A mixed protein surface poses a chemical problem: a binder must cover its greasy patches while finding partners for any polar groups it buries. Here the surface belongs to a nucleotidyltransferase domain-containing protein from Nitrospirota, and the binder is a nanobody. All structures and binding effects below are model predictions, and experiments might show something different.

Target sequence: MKTASSPTYYLNYNEQKALGVIIRKVSSLYPMINKIILYGSKARGDFTEESDLDILFIADYPVARAEKFGIYDIIYEFQTEHDVVISAVFSTVSDFHEAVRPVLRQIHLEGLTLWSRE

Starting nanobody: EVQLQASGGGFVQPGGSLRLSCAASGAAFFLYSAGWFRQAPGKEREFVSAIDSGRGPTHYYADSVKGRFTISRDNSKNTVYLQMNSLRAEDTATYYCAWSLAGIEPDEVQYWGQGTQVTVSS

Here is the predicted structure of the unmutated complex.
């Protein structure tokens, strides 16, 4: 019989592990990435077992296509390894601050900062 | 912006007690594992204790501190604590708090505190 309760209020073990590794690799390899934010049902607490991990990457400047593909490759590797589904979007610091899109406005309300440079 | 503030160090006689605190802000630290490492001059940083996230967290201790040190956390304050009892001269070190989503091995730590000195001397 398992003696410990589930360790995550919002994230299960696999999700925590995947996010931790992804954050470490992305932050190390992509210095333009300034902050990583969890949003959506996992941040609100109204998720199901089938809910995606919705992640916003905030960058100092627009992330070029090649750099996005590199980040997607990292995400793909660890979502497969840990049996999790991760949906990623990107924004600049200025676009996020100004909340220029509806999704960014929602993230201002519900987002949980997972990691920030410095 | 992420900030970590460790405190509670000082000078104490052998057999005494100290309580270290490390408050974290700027990220969702209630999702993180937290821990303490220590480093004496001329030595490598070594694991002391860790506590995972969640409502019934698992507590981990280095063999050298088991039974003497107790780790705890307060998620409402994003703070991890280390109660250090029955202190010995060999516990003298700079103590560093550590926070990580993945795990609390040194290469997995995402944020390190600045350190707080603990000196155990008669």
């Amino acid at each position: 019989m398992k003696t410990a309760s589930s360790p995550t209020y919002y994230l299960n073990y696999n999700e925590q592990k995947a996010l931790g590794v992804i954050i470490r690799k992305v932050s190390s390899l992509y210095p333009m990435i300034n902050k990583i934010i969890l949003y959506g049902s996992k941040a609100r607490g109204d998720f199901t077992e089938e809910s995606d991990l919705d992640i916003l990457f905030i960058a100092d400047y627009p992330v070029a296509r090649a750099e996005k593909f590199g980040i997607y490759d990292i995400i793909y590797e660890f979502q497969t390894e840990h049996d999790v589904v991760i949906s990623a979007v990107f924004s600049t610091v200025s676009d996020f601050h100004e909340a220029v899109r509806p999704v960014l406005r929602q993230i201002h309300l519900e987002g949980l900062t997972l990691w920030s440079r410095e | 912006e992420v900030q970590l503030q460790a405190s509670g160090g000082g000078f104490v006689q052998p057999g005494g007690s100290l309580r270290l605190s490390c408050a974290a802000s700027g990220a969702a630290f209630f999702l993180y594992s937290a821990g303490w490492f220590r480093q004496a001059p001329g030595k490598e940083r070594e694991f002391v204790s860790a506590i995972d996230s969640g409502r019934g967290p698992t507590h981990y201790y280095a063999d050298s501190v088991k039974g003497r040190f107790t780790i705890s956390r307060d998620n409402s304050k994003n703070t991890v604590y280390l109660q250090m009892n029955s202190l010995r001269a060999e516990d003298t070190a700079t103590y560093y708090c550590a926070w990580s989503l993945a795990g609390i091995e040194p290469d997995e730590v995402q944020y390190w505190g600045q350190g707080t000195q603990v000196t155990v001397s008669s």

Residues are numbered sequentially along each chain, not by an antibody scheme. Every edit is to the nanobody, whose binding loops are CDR1, CDR2 and CDR3. Each design is built on the best design so far and compared with it.

## Design 1

What is the expected binding outcome of G26N with L101Q? Probably much weaker binding. In CDR1, G26 only grazes target T113, while L101 in CDR3 rests against target L114. The variant has no reliable pose. Putting a polar amide against that leucine may be costly, though losing glycine's flexibility could also matter.

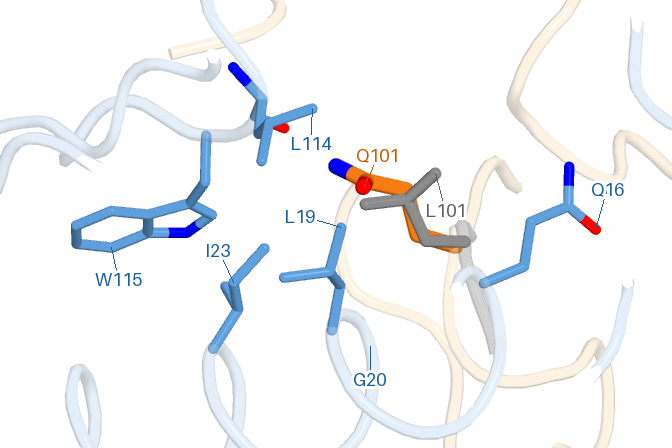
L101Q overlaid on the earlier pose near target L19, I23 and L114, with the old side chain gray, the new one orange and target residues blue. Each close-up shows one of several predicted models, with close polar atoms joined by dashes; the text follows the consensus of the predictions, so the two can differ.

## Design 2

Do S53W and D107M make the binder stick better? No, predicted binding is far worse. S53 in CDR2 hydrogen-bonds to target Q16, and D107 in CDR3 brushes target R24. Afterwards the binder cannot be placed with confidence. Tryptophan may be too bulky to replace the small hydroxyl side chain, and methionine removes a negative charge near arginine.

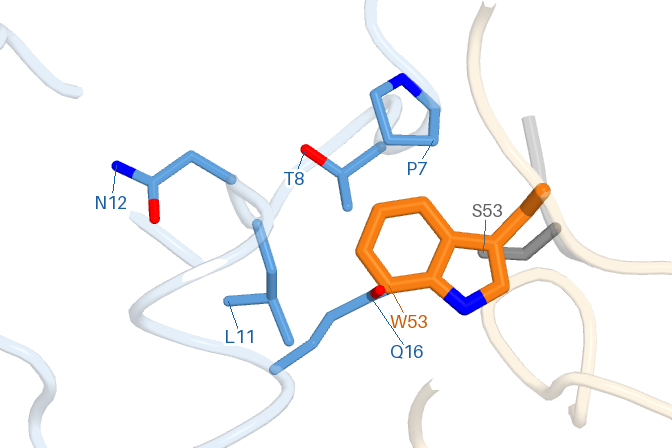
S53W overlaid on the earlier pose near target L11, N12 and Q16.

## Design 3

Is L31Y with Q110D an upgrade? Yes, it is a predicted upgrade, and both edits carry forward. In CDR1, L31 contacts target L11, whereas Y31 reaches Y9, L11 and Q16, plausibly because its ring covers more surface. Position 110 in CDR3 stays peripheral, moving from near target I23 and W115 to near R24 and E118.

The pose also shifts. Binder F30 trades target Y10 and L112 for Y9, and framework N75 meets target P7 and hydrogen-bonds to Y9. Binder E1 leaves the like-charged target E118. Any of these could contribute.

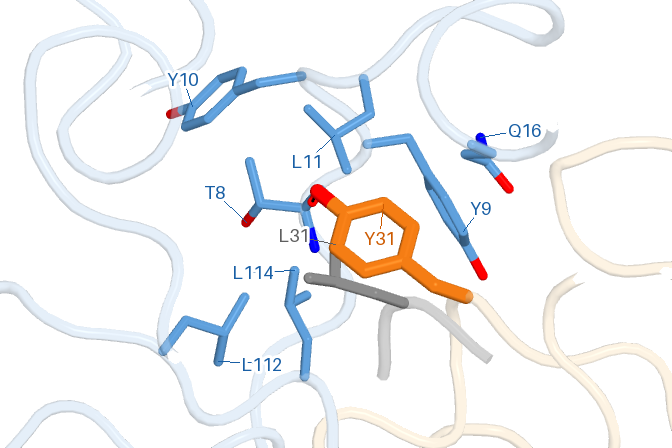
L31Y beside target Y9, L11 and Q16.

## Design 4

After Y31W and D110A, does the binder hold on more or less avidly? Much less avidly, the prediction suggests, with no trustworthy pose. D110 has little contact to lose, so suspicion falls on position 31. Tryptophan is aromatic too, but it lacks the hydroxyl and may not fit among target Y9, L11 and Q16.

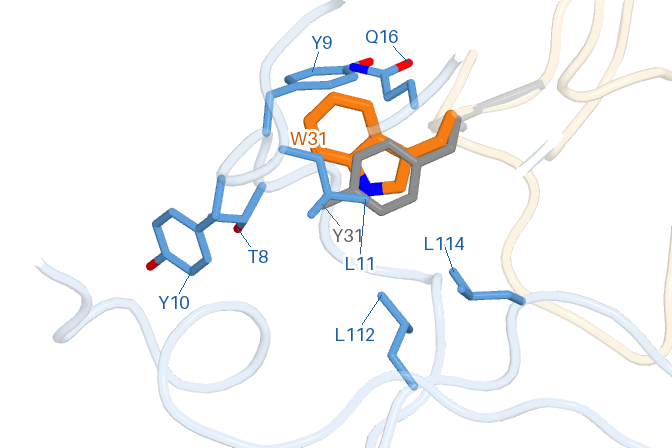
Y31W overlaid on the earlier pose near target Y9, L11 and Q16.

## Design 5

What should we expect from G26L with D107E? Probably diminished binding. L26 now lies against target T113, and E107 remains at the fringe of target R24. Binder A28 and L101 gain contact with target L114 and L19, respectively, while F30 and A102 lose target P7 and V21. A28 also loses its backbone-to-backbone hydrogen bond with target T113, which the added packing may fail to repay.

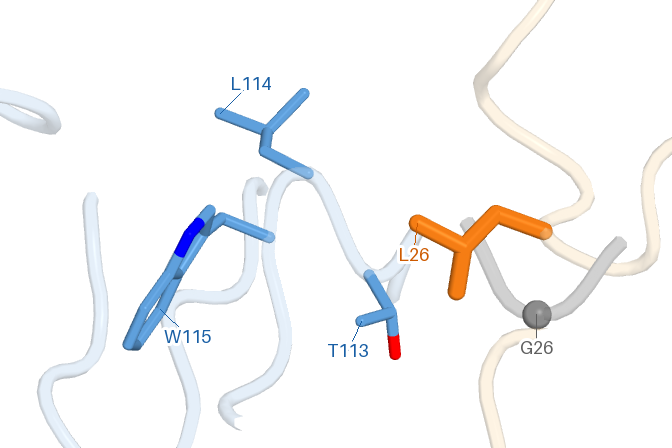
G26L beside target T113, L114 and W115.

## Design 6

Would G26I and Y31D help the binder stick? No, modelled binding falls sharply and the pose becomes uncertain. Aspartate replaces the ring lying against target Y9 and L11 with a short, charged group that is costly to bury. Isoleucine may also strain CDR1 where glycine sat near target T113.

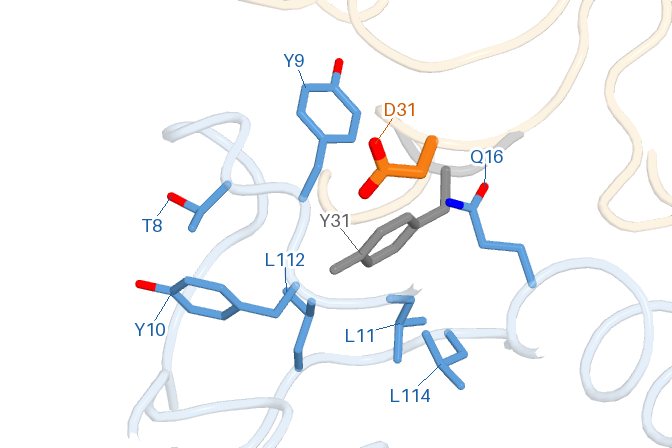
Y31D overlaid on the earlier pose near target Y9, L11 and Q16.

## Design 7

Does A102N with E108D improve on the best design so far? No, it is a large predicted downgrade, with no dependable pose. In CDR3, A102 sits against target G20 and V21 and makes a backbone hydrogen bond to K17, while E108 only skims target R24. Glycine lets a partner come very close to the helix, so asparagine may simply lack room.

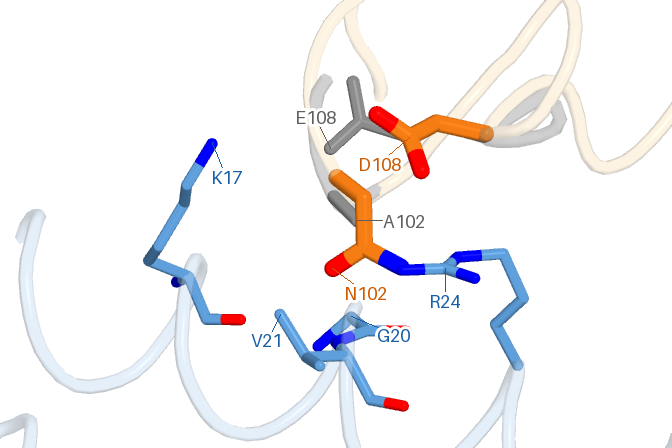
A102N and E108D overlaid on the earlier pose near target K17, G20, V21 and R24.

## Design 8

With R55E and L101F, is binding more or less avid? More avid, according to the prediction, and both edits are kept. L101 touches target G20, whereas F101 spreads across Q16, L19, G20 and I23. The broad ring seems well suited to this largely nonpolar helix face, though the edits are not tested separately. In CDR2, R55 lay against target Y9, and E55 finds no steady partner.

Elsewhere, binder F30 regains target L112, and Y31 hydrogen-bonds to the backbone of target L11. Binder A102 gives up target K17 and V21.

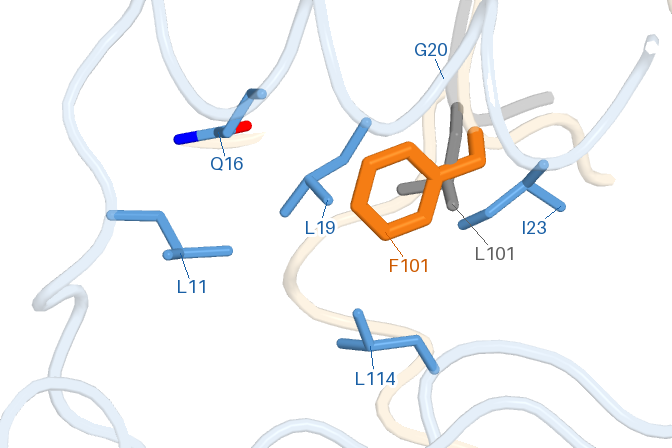
L101F beside target Q16, L19, G20 and I23.

## Design 9

How is binding expected to respond to F30Q and Y32M? It probably weakens greatly, and no clear pose emerges. Both edits remove CDR1 rings. F30 covers target P7, Y9 and L112, a greasy patch that glutamine may suit poorly. Y32 hydrogen-bonds to the backbone of target L114, a role methionine's side chain cannot fill.

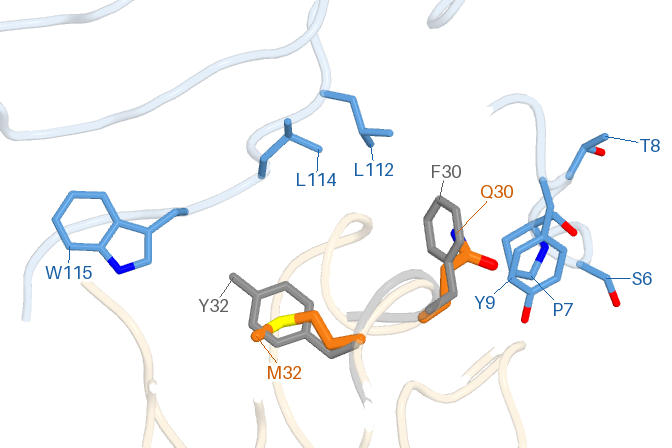
F30Q and Y32M overlaid on the earlier pose near target P7, Y9, L112 and L114.

## Design 10

Do G54D and E108D tighten the binder's grip? No, they are predicted to loosen it. Position 54 in CDR2 makes only glancing contact with target Y9, before and after. D108 keeps the backbone hydrogen bond that E108 now makes with target R24 but no longer packs against it, perhaps because it is a carbon shorter. Binder Y31 also loses contact with target L112.

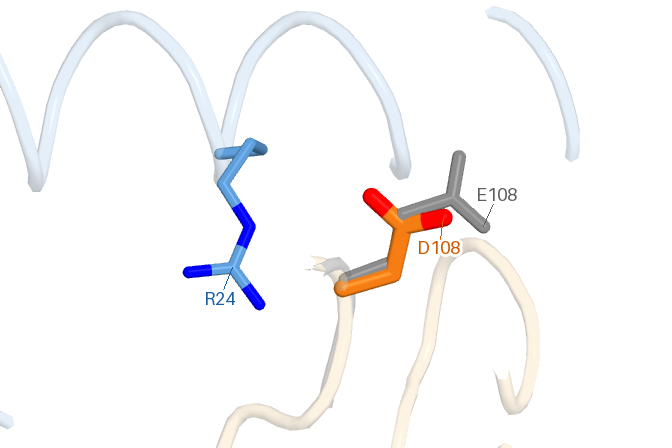
E108D beside target R24.

## Design 11

Is G26P with Y31R a step up? No, it is a steep step down in predicted binding, without a credible pose. Y31 by now packs against target Y9, L11, Q16 and L112 and hydrogen-bonds to the backbone of Y10 and L11. Arginine can donate hydrogen bonds, but its flexible, charged chain is probably a poor substitute for the ring. Proline may also distort the start of CDR1.

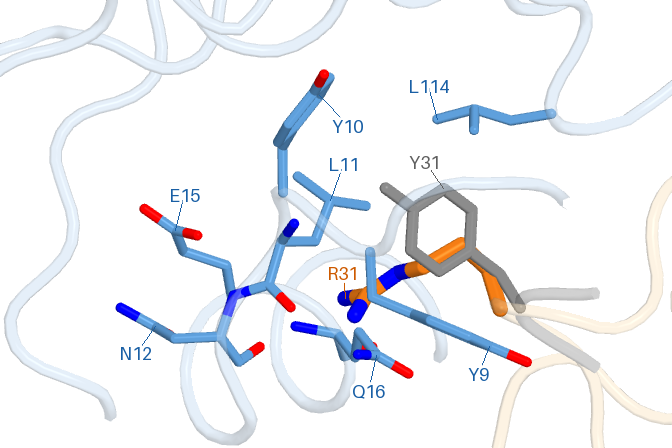
Y31R overlaid on the earlier pose near target Y9, Y10, L11 and Q16.

## Design 12

Following A28V and Y31G, does the binder attach more or less avidly? Far less avidly, it seems from the model, which settles on no pose. Glycine removes the whole side chain that spans target Y9, L11 and Q16. In CDR1, A28 touches target L112 and pairs its backbone with T113, an approach that branched valine could obstruct.

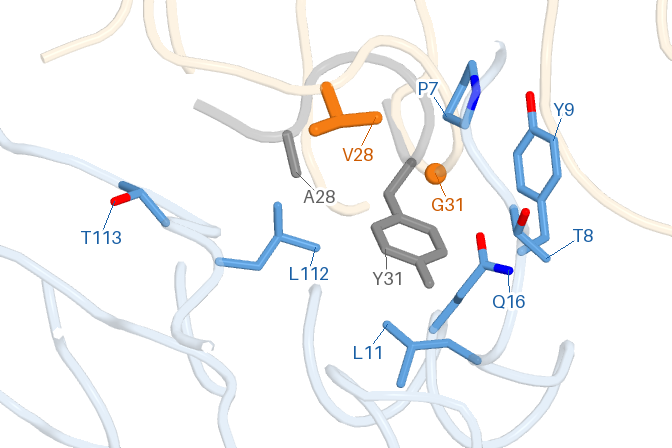
Y31G and A28V overlaid on the earlier pose near target Y9, L11, L112 and T113.

## Design 13

What outcome is expected from F30L with D110N? Probably improved binding, and both edits carry forward. L30 retains phenylalanine's contacts with target P7 and Y9 but not L112. Position 110 exchanges a salt bridge to target R24 for packing against W115.

Binder Y31 also loses target L112, E108 loses its hydrogen bond to target R24, and Y111 loses target E118. These contacts do not readily explain the gain, but they suggest that bonds to R24 are dispensable.

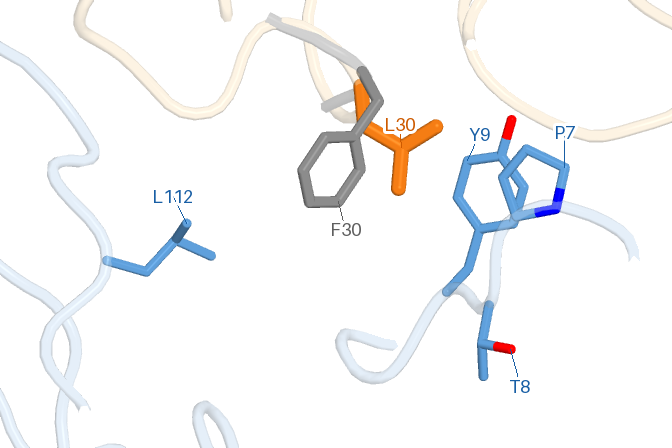
F30L beside target P7, Y9 and L112.

## Design 14

Can N110R and Y111E make the binder stick better? No, computed binding is much worse, and the placement is unreliable. Both CDR3 residues lie against target W115, and Y111 also hydrogen-bonds to the backbone of target S116. Charged side chains may cover that indole poorly, and R110 could be repelled by target R24.

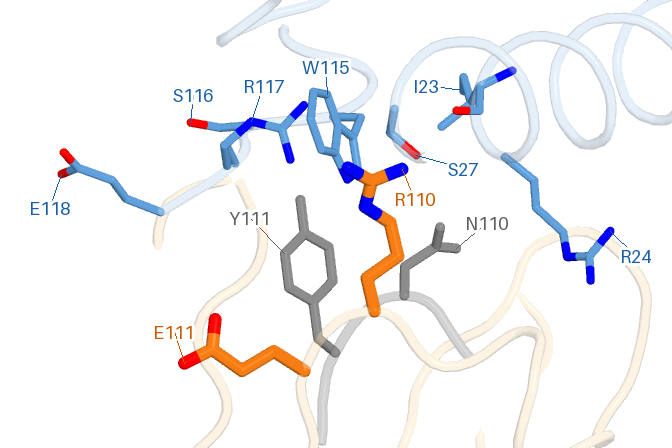
N110R and Y111E overlaid on the earlier pose near target R24, W115 and S116.

## Design 15

Are L30V and Y111R an upgrade together? No, they are a major predicted downgrade, leaving no convincing pose. Valine is nonpolar but may be too short to reach target P7 and Y9 as leucine does. Arginine removes the ring against target W115 and probably cannot reproduce tyrosine's bond to S116.

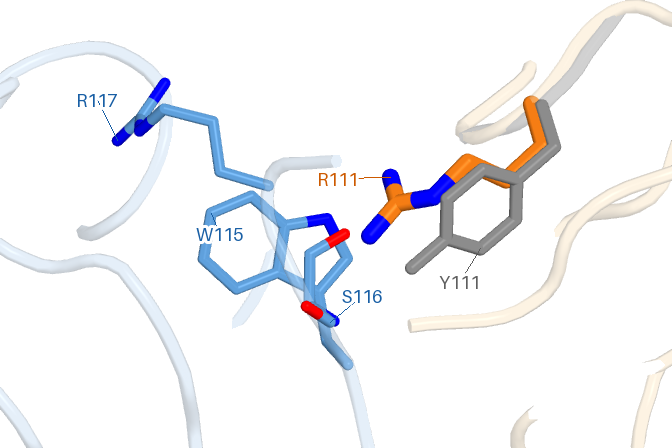
Y111R overlaid on the earlier pose near target W115, S116 and R117.

## Design 16

Do A28Y and A102K leave binding more or less avid? Considerably less avid in the prediction, with the pose unresolved. Both alanines sit close to the target, A28 at L112 and T113, and A102 at G20. Larger side chains plausibly push the surfaces apart, consistent with the earlier valine and asparagine variants.

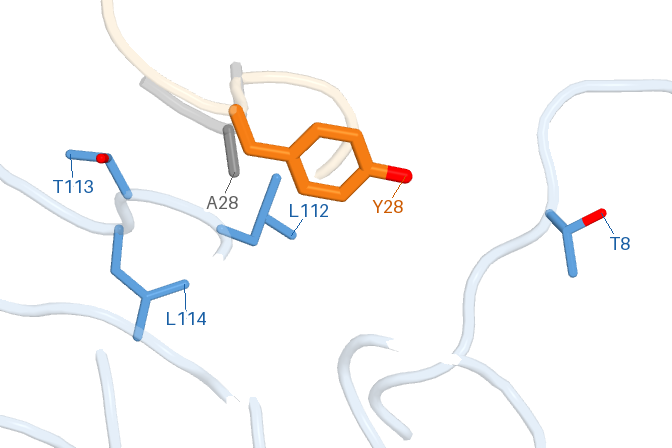
A28Y overlaid on the earlier pose near target L112, T113 and L114.

## Design 17

What is the likely effect of F101Y with E108S? Probably a large loss of binding, with no firmly predicted pose. E108 now scarcely reaches target R24, whereas F101 nestles among target Q16, L19, G20, I23 and L114. Tyrosine adds only a hydroxyl, but that group may be crowded or lack a partner here.

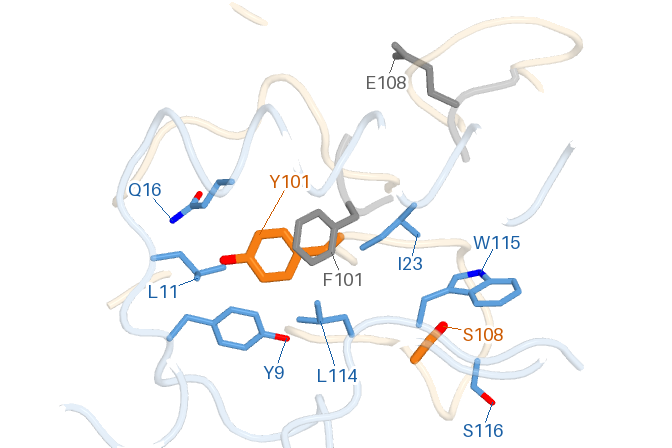
F101Y and E108S shown with target L11, Q16, I23 and L114.

## Design 18

Will F101D and Y111F help the binder hold on? No, predicted binding drops steeply and no pose is well supported. Aspartate would put a charge among target L19, I23 and L114. Phenylalanine keeps a ring for target W115 but lacks the hydroxyl that presumably bonds to S116. The cost of that subtler edit cannot be separated out.

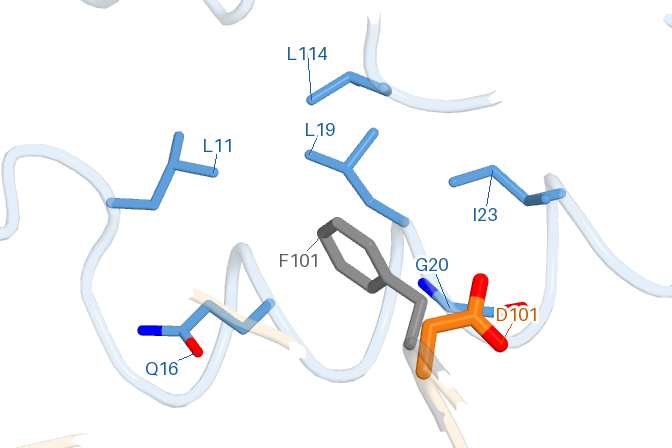
F101D overlaid on the earlier pose near target L19, I23 and L114.

## Design 19

Does L30W with S53F surpass the best design so far? No, it falls far behind in predicted binding, with no secure pose. Both leucine and phenylalanine fit against target P7 and Y9, but tryptophan may be too large. S53 now only brushes target Q16, so a ring there may cause crowding, as suspected for S53W.

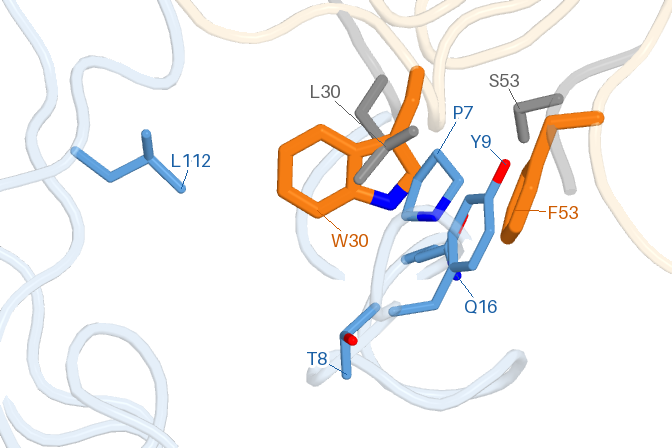
L30W and S53F overlaid on the earlier pose near target P7, Y9 and Q16.

## What the target asks of a binder

Design 13 is the best overall, carrying F30L, L31Y, R55E, L101F and Q110N relative to the start. Its predicted binding is far better than the starting nanobody's, and its interface is modelled with confidence.

Final sequence: EVQLQASGGGFVQPGGSLRLSCAASGAAFLYYSAGWFRQAPGKEREFVSAIDSGEGPTHYYADSVKGRFTISRDNSKNTVYLQMNSLRAEDTATYYCAWSFAGIEPDEVNYWGQGTQVTVSS

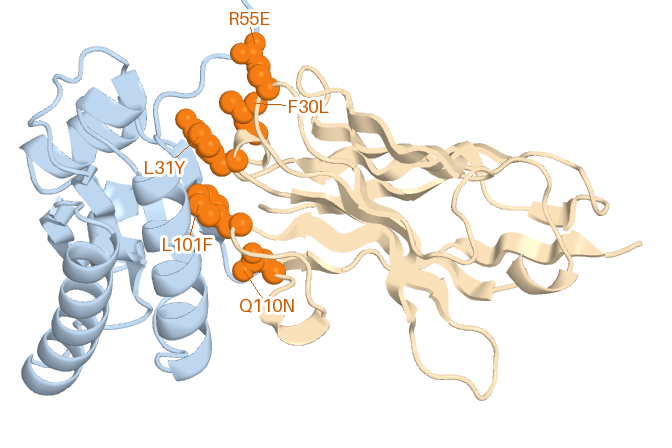
The final complex, with the target pale blue, the binder pale orange and side chains that differ from the start as orange spheres.

Because the edits come in pairs, single-position preferences remain inferences. In CDR1, the predictions favor tyrosine at 31, packing against target Y9, L11 and Q16 and bonding to the backbone of Y10 and L11. They favor leucine or phenylalanine at 30 against target P7 and Y9, and retaining Y32 for the backbone of target L114. Binder E55 and N75 also meet target Y9 in the final model.

In CDR3, they favor phenylalanine at 101, bridging the target's helix and L114. Neutral N110 and aromatic Y111 cover target W115, with Y111 bonding to the backbone of S116.

Where the chains approach closely, the predictions favor staying small: G26, A28 for backbone pairing with target T113, S53 near target Q16, and A102 against target G20. They argue against added bulk at those positions, tryptophan at 30 or 31, polar groups at 101, and charges in place of the rings at 31 and 111.